The surface this nanobody covers combines a helix, the edges of a sheet and the C-terminal tail of its target, a GTP cyclohydrolase II domain-containing protein from Moraxellaceae. All structures and binding effects described here are computed, and none has been measured.

Target sequence: MTSPLVFRMAEGNLQTEFGKLKVTIYNDGQVEATVLQTLELNNTRPVHLRIQSTCITGHYFNSTECSCKEDSDSFQNYISANGNGLLILLNQEGRANGNVAHISSQKLKEDGATQDEAYLRLGFPKDSRDYSIVAKILANLGIKQCLLHSENERKLSTLQKHGISCITFKGK

Starting nanobody: QVQLQESGGGLVQPGGSLRLSCAASGSISSFYETGWYRQPPGKQREWVATILGSDAPIYADSVKGRFAISRDNAKNTVYLQMNDLKPEDTAVYYCNAMSKSTSSWGQGTQVTVSS

Predicted structure:
């Protein structure tokens, strides 16, 4: 089976507080992903990977209720210093349930619900995220081995199902 | 910055074994990953093996099943056991260690596999 097509729609450089990185936009005809990567990638060795969902409250409004900004900053710092890294940002607010669901869930969580319970009470799945475009991007780049900066089993199993050899990486 | 020094290289016949050592001047328990790379004659440096902070080893396809990476945190040393050596394993072998914000390289040790 050949890999599904994904197209590189745009690319440029981004100067960050951690260093200069390349930004690339991918699209598979259904989903768009924004990719931040080291200027060079070497696919003959494992590539450091972070899969990030958009998070308006964390990244723009300085919410202290999640670690997603801190995790992104740490990842960018690591790959800027050590090379061979790829951060893939997916527009999946609220575990892909949308930002309306995410914000509506806040009151329920204040009243003691877990995030899972809050989404279920609002009529959404616990988690609607689909990571298949990540596998398409990795295949397009010729990347077969990843060090995944996440303990999320769903991300790991999805990549492995698509033939990506992937090991959890825990860096601080 | 931690200093790394490789040792254990030498001349060996095909099918033979060598054990490389990478001694660090300080603690290696803080490294996120430590690995071995090699530069064959006239070629670019290529990745061989990595040991992660969790002690999980990862290998390049060309050495999988023949090489074993390990570490001893008490001795601040990373090892590469190389078995069933082949002429294409001939290279200068380098140790590399990566921390949160820096990486360090050793000066290399020559491995020559020749009959």
């Amino acid at each position: 089976m050949t890999s599904p097509l994904v197209f590189r729609m745009a690319e440029g450089n981004l100067q960050t507080e951690f260093g200069k990185l390349k930004v690339t936009i991918y699209n598979d005809g259904q989903v768009e992903a924004t990719v931040l990567q080291t200027l060079e990638l070497n696919n003959t060795r494992p590539v450091h990977l972070r899969i990030q969902s958009t998070c308006i409250t964390g990244h723009y409004f300085n919410s202290t209720e999640c670690s997603c900004k801190e995790d992104s900053d740490s990842f960018q710092n690591y790959i800027s210093a050590n090379g061979n890294g790829l951060l893939i940002l997916l527009n999946q607010e609220g575990r892909a349930n949308g930002n309306v669901a995410h914000i509506s869930s806040q009151k329920l969580k204040e009243d003691g619900a877990t995030q899972d319970e809050a989404y279920l009470r609002l009529g959404f799945p616990k988690d609607s995220r689909d990571y298949s475009i990540v596998a398409k991007i990795l295949a397009n780049l010729g990347i077969k081995q990843c060090l995944l900066h996440s303990e999320n089993e769903r991300k790991l199993s999805t990549l492995q199902k698509h033939g990506i050899s992937c090991i959890t990486f825990k860096g601080k | 910055q931690v200093q790394l020094q490789e040792s254990g290289g030498g001349l060996v016949q095909p099918g033979g074994s060598l054990r490389l050592s990478c001694a660090a001047s300080g603690s290696i328990s803080s490294f996120y990953e430590t690995g071995w790379y090699r530069q064959p004659p006239g070629k670019q440096r290529e990745w061989v093996a990595t040991i992660l902070g969790s002690d999980a080893p990862i290998y390049a396809d060309s050495v999988k099943g023949r090489f074993a990476i390990s570490r001893d945190n008490a001795k601040n040393t990373v090892y590469l056991q190389m078995n069933d050596l082949k002429p294409e394993d001939t290279a200068v072998y380098y140790c590399n260690a990566m921390s949160k914000s820096t990486s360090s390289w050793g000066q290399g040790t020559q491995v020559t596999v020749s009959s």

Residues are numbered sequentially along each chain, without an antibody numbering scheme. In the starting model, the binder's CDR1 meets target H48, Y78 and the tail, CDR2 lies over target L147, I167 and F169, and CDR3 sits by target N82 on the helix. Binder framework residues Y37 and W47 meet the target loop carrying R45 and P46. Each step makes substitutions in the incumbent, the best design so far, and is judged against it.

The first step is Y32V, in CDR1, and the variant is predicted to be a far worse binder than the incumbent. The tyrosine packs against target Y78, F169, G171 and K172 and hydrogen-bonds to the K172 backbone. With valine, the model finds no reliable binding arrangement. A short, branched side chain may simply lack the reach to span the helix and tail.

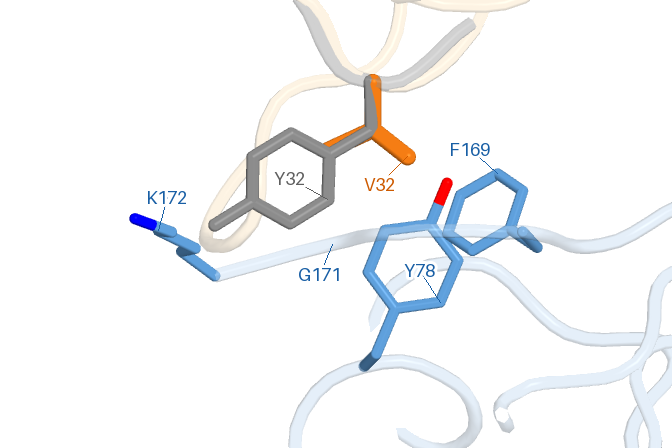
Y32V on the incumbent's pose near target Y78, F169, G171 and K172, with the old side chain gray, the new one orange and target residues blue. Each close-up shows one of several predicted models, with close polar atoms joined by dashes; only those that persist from model to model count as bonds in the text.

Next comes L52W/T102Q, whose predicted interaction loses much of the incumbent's strength. In CDR2, L52 rests on target L147 and F169, while T102 in CDR3 only grazes target A81 and N82. The variant has no dependable pose. Tryptophan could crowd the leucine's hydrophobic site, but the paired change prevents assigning blame.

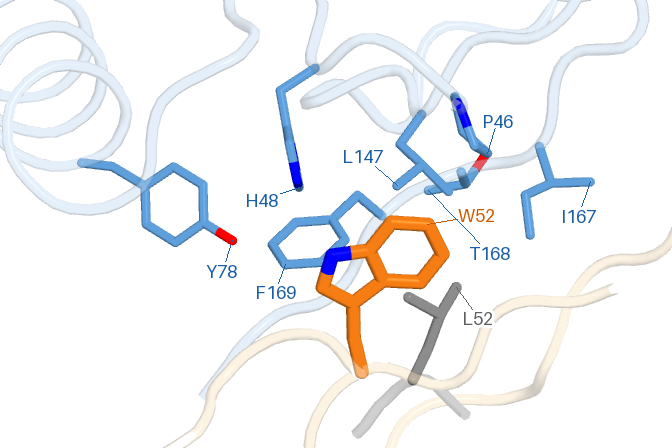
L52W among target H48, Y78, L147, I167 and F169.

With M98F included in CDR3, the binder is expected to underperform the incumbent badly. Methionine packs against target N82, and the phenylalanine variant cannot be placed with confidence. A flexible chain can mould itself to a helix surface, which a rigid ring may be unable to do here.

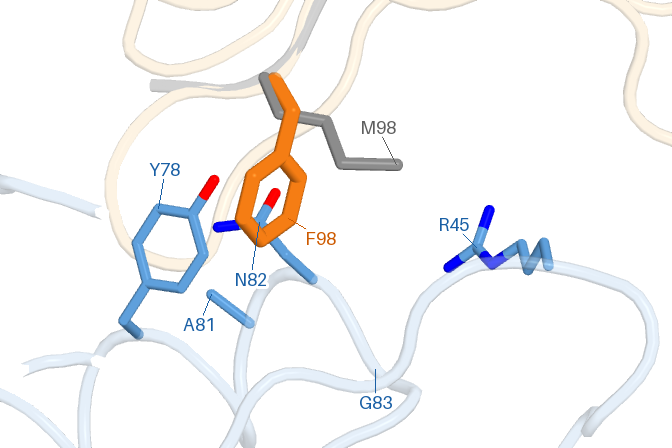
M98F on the incumbent's pose near target Y78, A81 and N82.

With L52V/S99R in place, predicted binding falls sharply. Valine shortens the side chain facing target L147 and F169. Arginine adds bulk and charge at CDR3 position 99, whose backbone hydrogen-bonds to target N82. Either could be disruptive, and the uncertain pose cannot distinguish them.

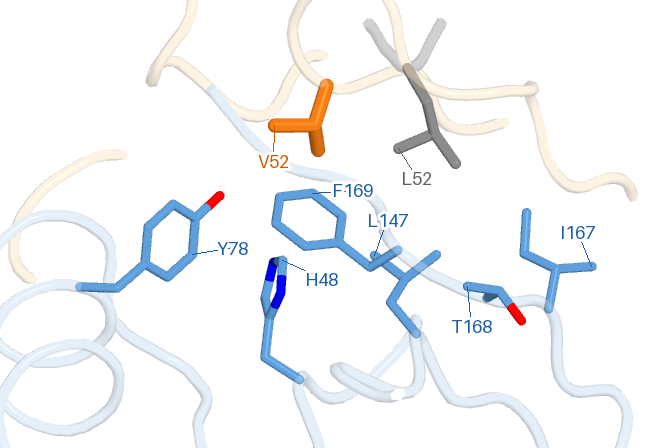
L52V near target L147, I167 and F169.

The CDR3 variant S101T is modelled as about as good a binder as the incumbent. Serine and threonine both just brush target N77 and A81, so the extra methyl group seems to find little to do at this edge. The incumbent stays.

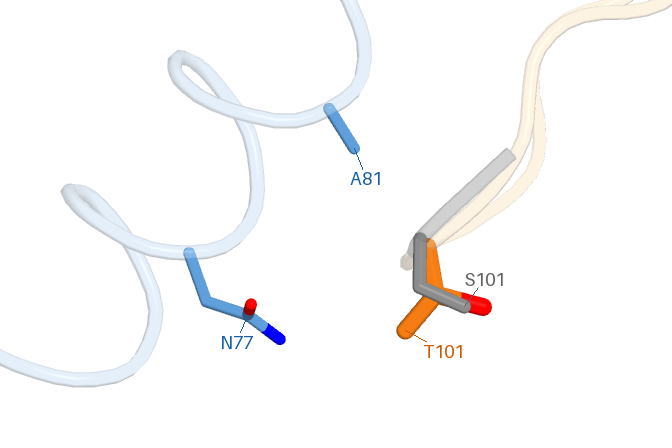
S101T beside target N77 and A81.

One position earlier, K100G gives a predicted interaction far weaker than the incumbent's. The lysine makes only light contact with target N77, Y78, A81 and N82, yet the glycine variant has no trustworthy pose. Contacts alone do not explain this. Glycine may loosen CDR3 next to the backbone hydrogen bond made by binder S99.

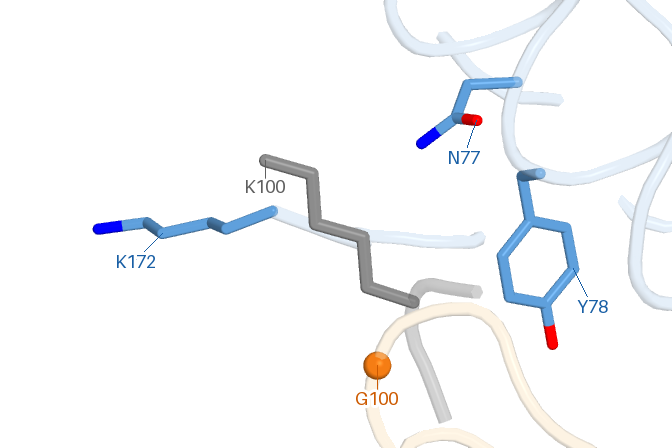
K100G on the incumbent's pose near target N77, Y78 and K172.

Carrying I58K/Y59N in CDR2, the binder is expected to trail the incumbent by a wide margin. I58 packs on target P46 and I167, whereas Y59 hardly reaches target Q145. No convincing complex emerges. A charge on that nonpolar patch is a plausible cause, although losing the tyrosine could also matter.

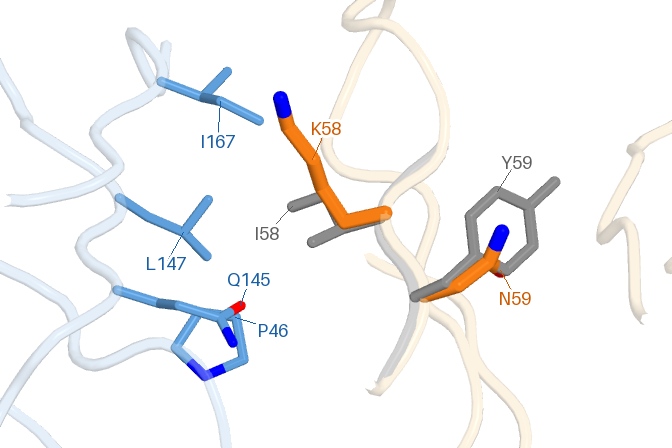
I58K/Y59N on the incumbent's pose near target P46, Q145, L147 and I167.

With I58R alone, predicted binding drops steeply. Again no reliable pose replaces the packing on target P46 and I167, and this time a single substitution is responsible. Both results fit a site that prefers a compact hydrocarbon to a long, positively charged chain.

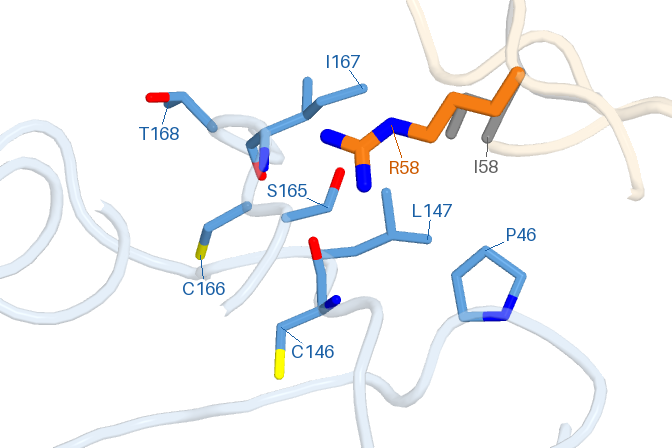
I58R on the incumbent's pose near target P46, L147 and I167.

Back in CDR3, S103G yields a far worse predicted binder than the incumbent. The serine scarcely meets target N82, so lost contact is a poor explanation for the variant's failure to settle on the target. As at binder position 100, glycine may give the loop too much freedom.

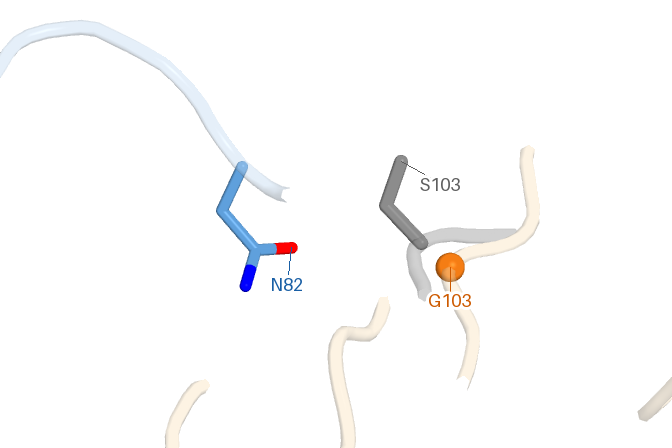
S103G on the incumbent's pose beside target N82.

The interaction made by Y32E/K100E is predicted to keep roughly the incumbent's strength. Binder E32 still packs on target Y78 and F169, but gives up the tyrosine's packing on G171 and its packing and hydrogen bond with K172. Binder E100 keeps the lysine's light contacts and also brushes target K172.

In this pairing, then, neither the ring nor the positive charge is essential. Glutamate reaches farther than valine, and added negative charge near the target's lysine might offset the lost contacts. The incumbent is retained.

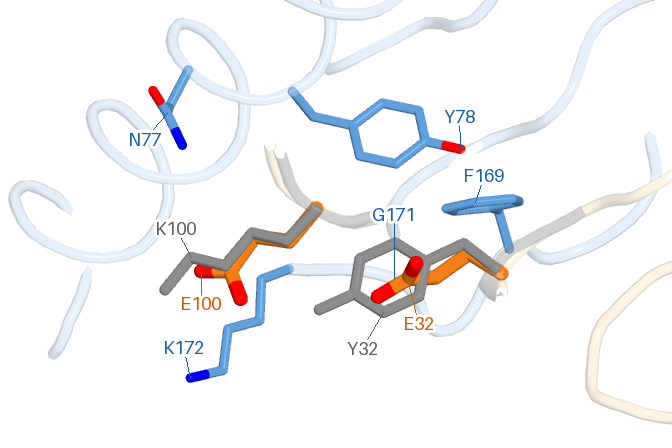
Y32E/K100E near target N77, Y78, F169, G171 and K172.

With L52I/T102S included, the binder is expected to track the incumbent closely. Isoleucine keeps the packing on target L147 and F169 and adds I167, while serine grazes target A81 and N82 as threonine does. Elsewhere, binder I58 gains packing on target Q145 and binder Y32 loses it on target Y78. Preserving size and hydrophobicity at position 52 appears acceptable, but the pair brings no net gain and is not kept.

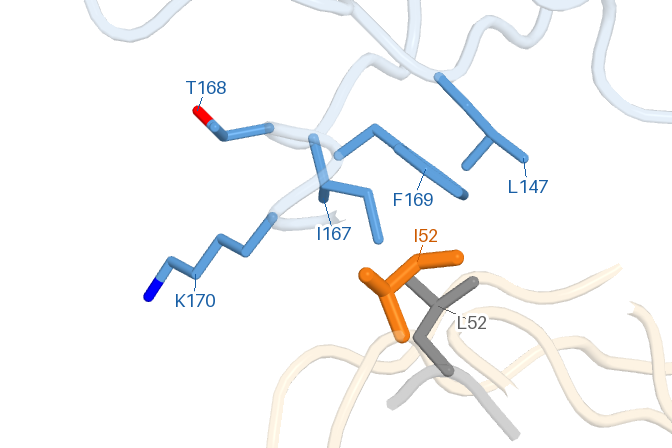
L52I near target L147, I167 and F169.

With A56I in CDR2, predicted binding rises. Alanine has no steady contact with the target, whereas isoleucine packs on target I167, suggesting that the larger side chain reaches available hydrophobic surface. The interface also shifts: binder E33 gains a salt bridge with target R45, while binder Y37 stops packing on R45 and binder I58 stops packing on I167. The benefit may come from this whole rearrangement. The A56I variant becomes the incumbent.

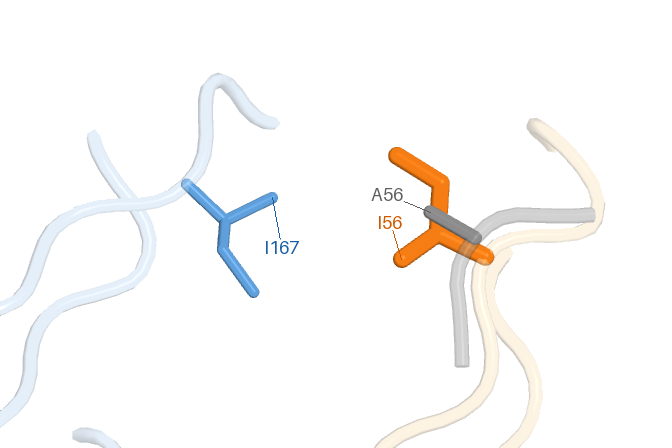
A56I beside target I167.

On that background, G53R in CDR2 is predicted to be a far worse binder than the incumbent. Glycine makes no lasting target contact, and arginine only skims target K172. Bringing like charges together may be costly, or the loop may need a backbone shape that glycine adopts more easily.

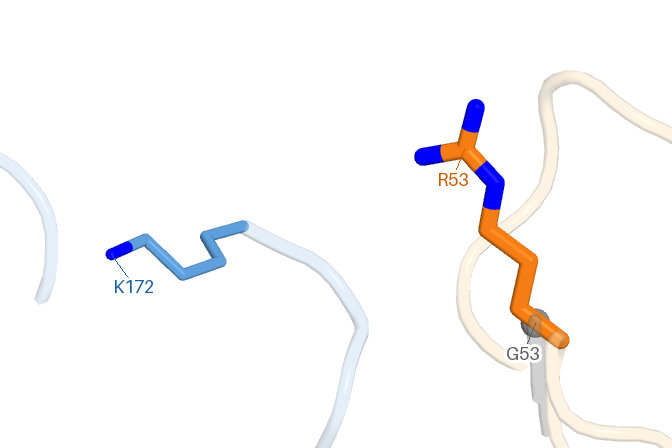
G53R near target K172.

The interaction made by S54D/S103P is predicted to gain strength over the incumbent. In CDR2, S54 has no steady target contact, but D54 forms a backbone-to-backbone hydrogen bond with target K172. In CDR3, proline touches target A81 and N82 as lightly as serine does. Binder E33 now packs on target F169 and the backbone of binder K100 hydrogen-bonds to target N77, while binder Y32 loses its hydrogen bond to K172.

Aspartate may suit the lysine-bearing tail, though its new bond uses only backbone atoms. Proline may stiffen CDR3, which would fit the poor showing of glycine at that position. Neither is tested alone, so they share the credit, and both join A56I in the incumbent.

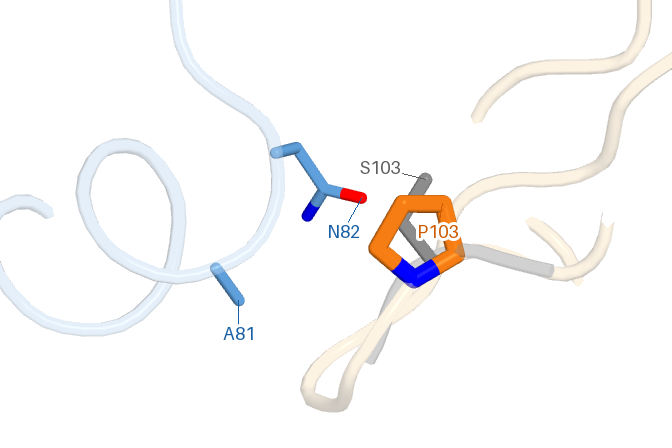
S103P beside target A81 and N82.

With L52P/S101I included, the binder is expected to fall far short of the incumbent. L52 packs on target L147 and F169, S101 lightly touches target A81 and N82, and the variant has no credible pose. Proline removes both the leucine's reach and a backbone hydrogen-bond donor, which could distort CDR2, but a cost from the isoleucine cannot be excluded.

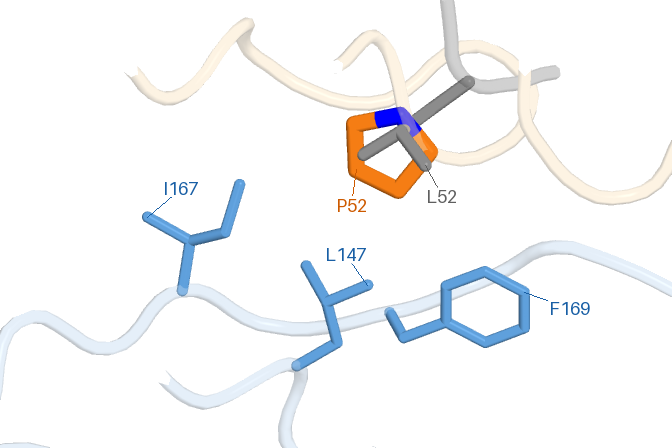
L52P near target L147, I167 and F169.

The best design overall carries S54D/A56I/S103P. It is predicted to bind far better than the starting nanobody, with moderate confidence in the modelled interface.

Final nanobody: QVQLQESGGGLVQPGGSLRLSCAASGSISSFYETGWYRQPPGKQREWVATILGDDIPIYADSVKGRFAISRDNAKNTVYLQMNDLKPEDTAVYYCNAMSKSTPSWGQGTQVTVSS

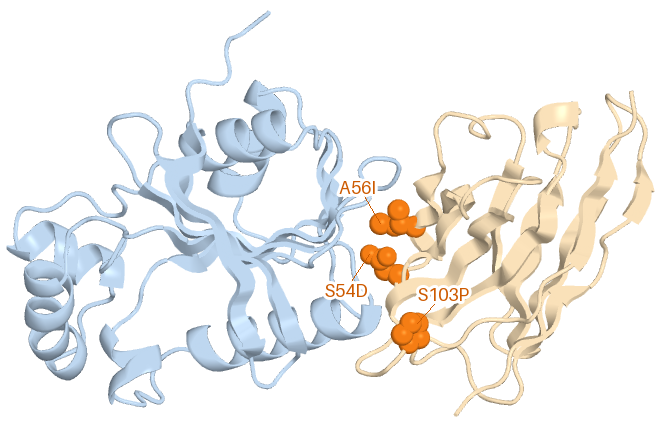
The final complex, with the target pale blue, the binder pale orange and the side chains that differ from the start shown as orange spheres.

For this target, the predictions favor nonpolar side chains over the patch formed by target P46, L147, I167 and F169. That means leucine or isoleucine at binder position 52 and isoleucine at 58. Isoleucine at 56 also helps, although its packing on I167 is not a clear feature of the final model. Binder position 32 seems to need enough length to reach target Y78 and F169, as tyrosine has. Binder E33 pairs with target R45 and hydrogen-bonds to H48 and Y78, while binder Y37 and W47 hold the R45 loop, though none of these is varied.

Along the helix, the models favor a flexible M98 in the binder and a CDR3 whose backbone at 99 and 100 bonds to target N82 and N77, with P103 accompanied by D54 at the target's tail. They argue against valine at binder position 32, arginine at 53 or 58, phenylalanine at 98 and glycine at 100 or 103. Tryptophan, valine and proline at 52, and lysine at 58, are also suspect, but only on the evidence of paired substitutions.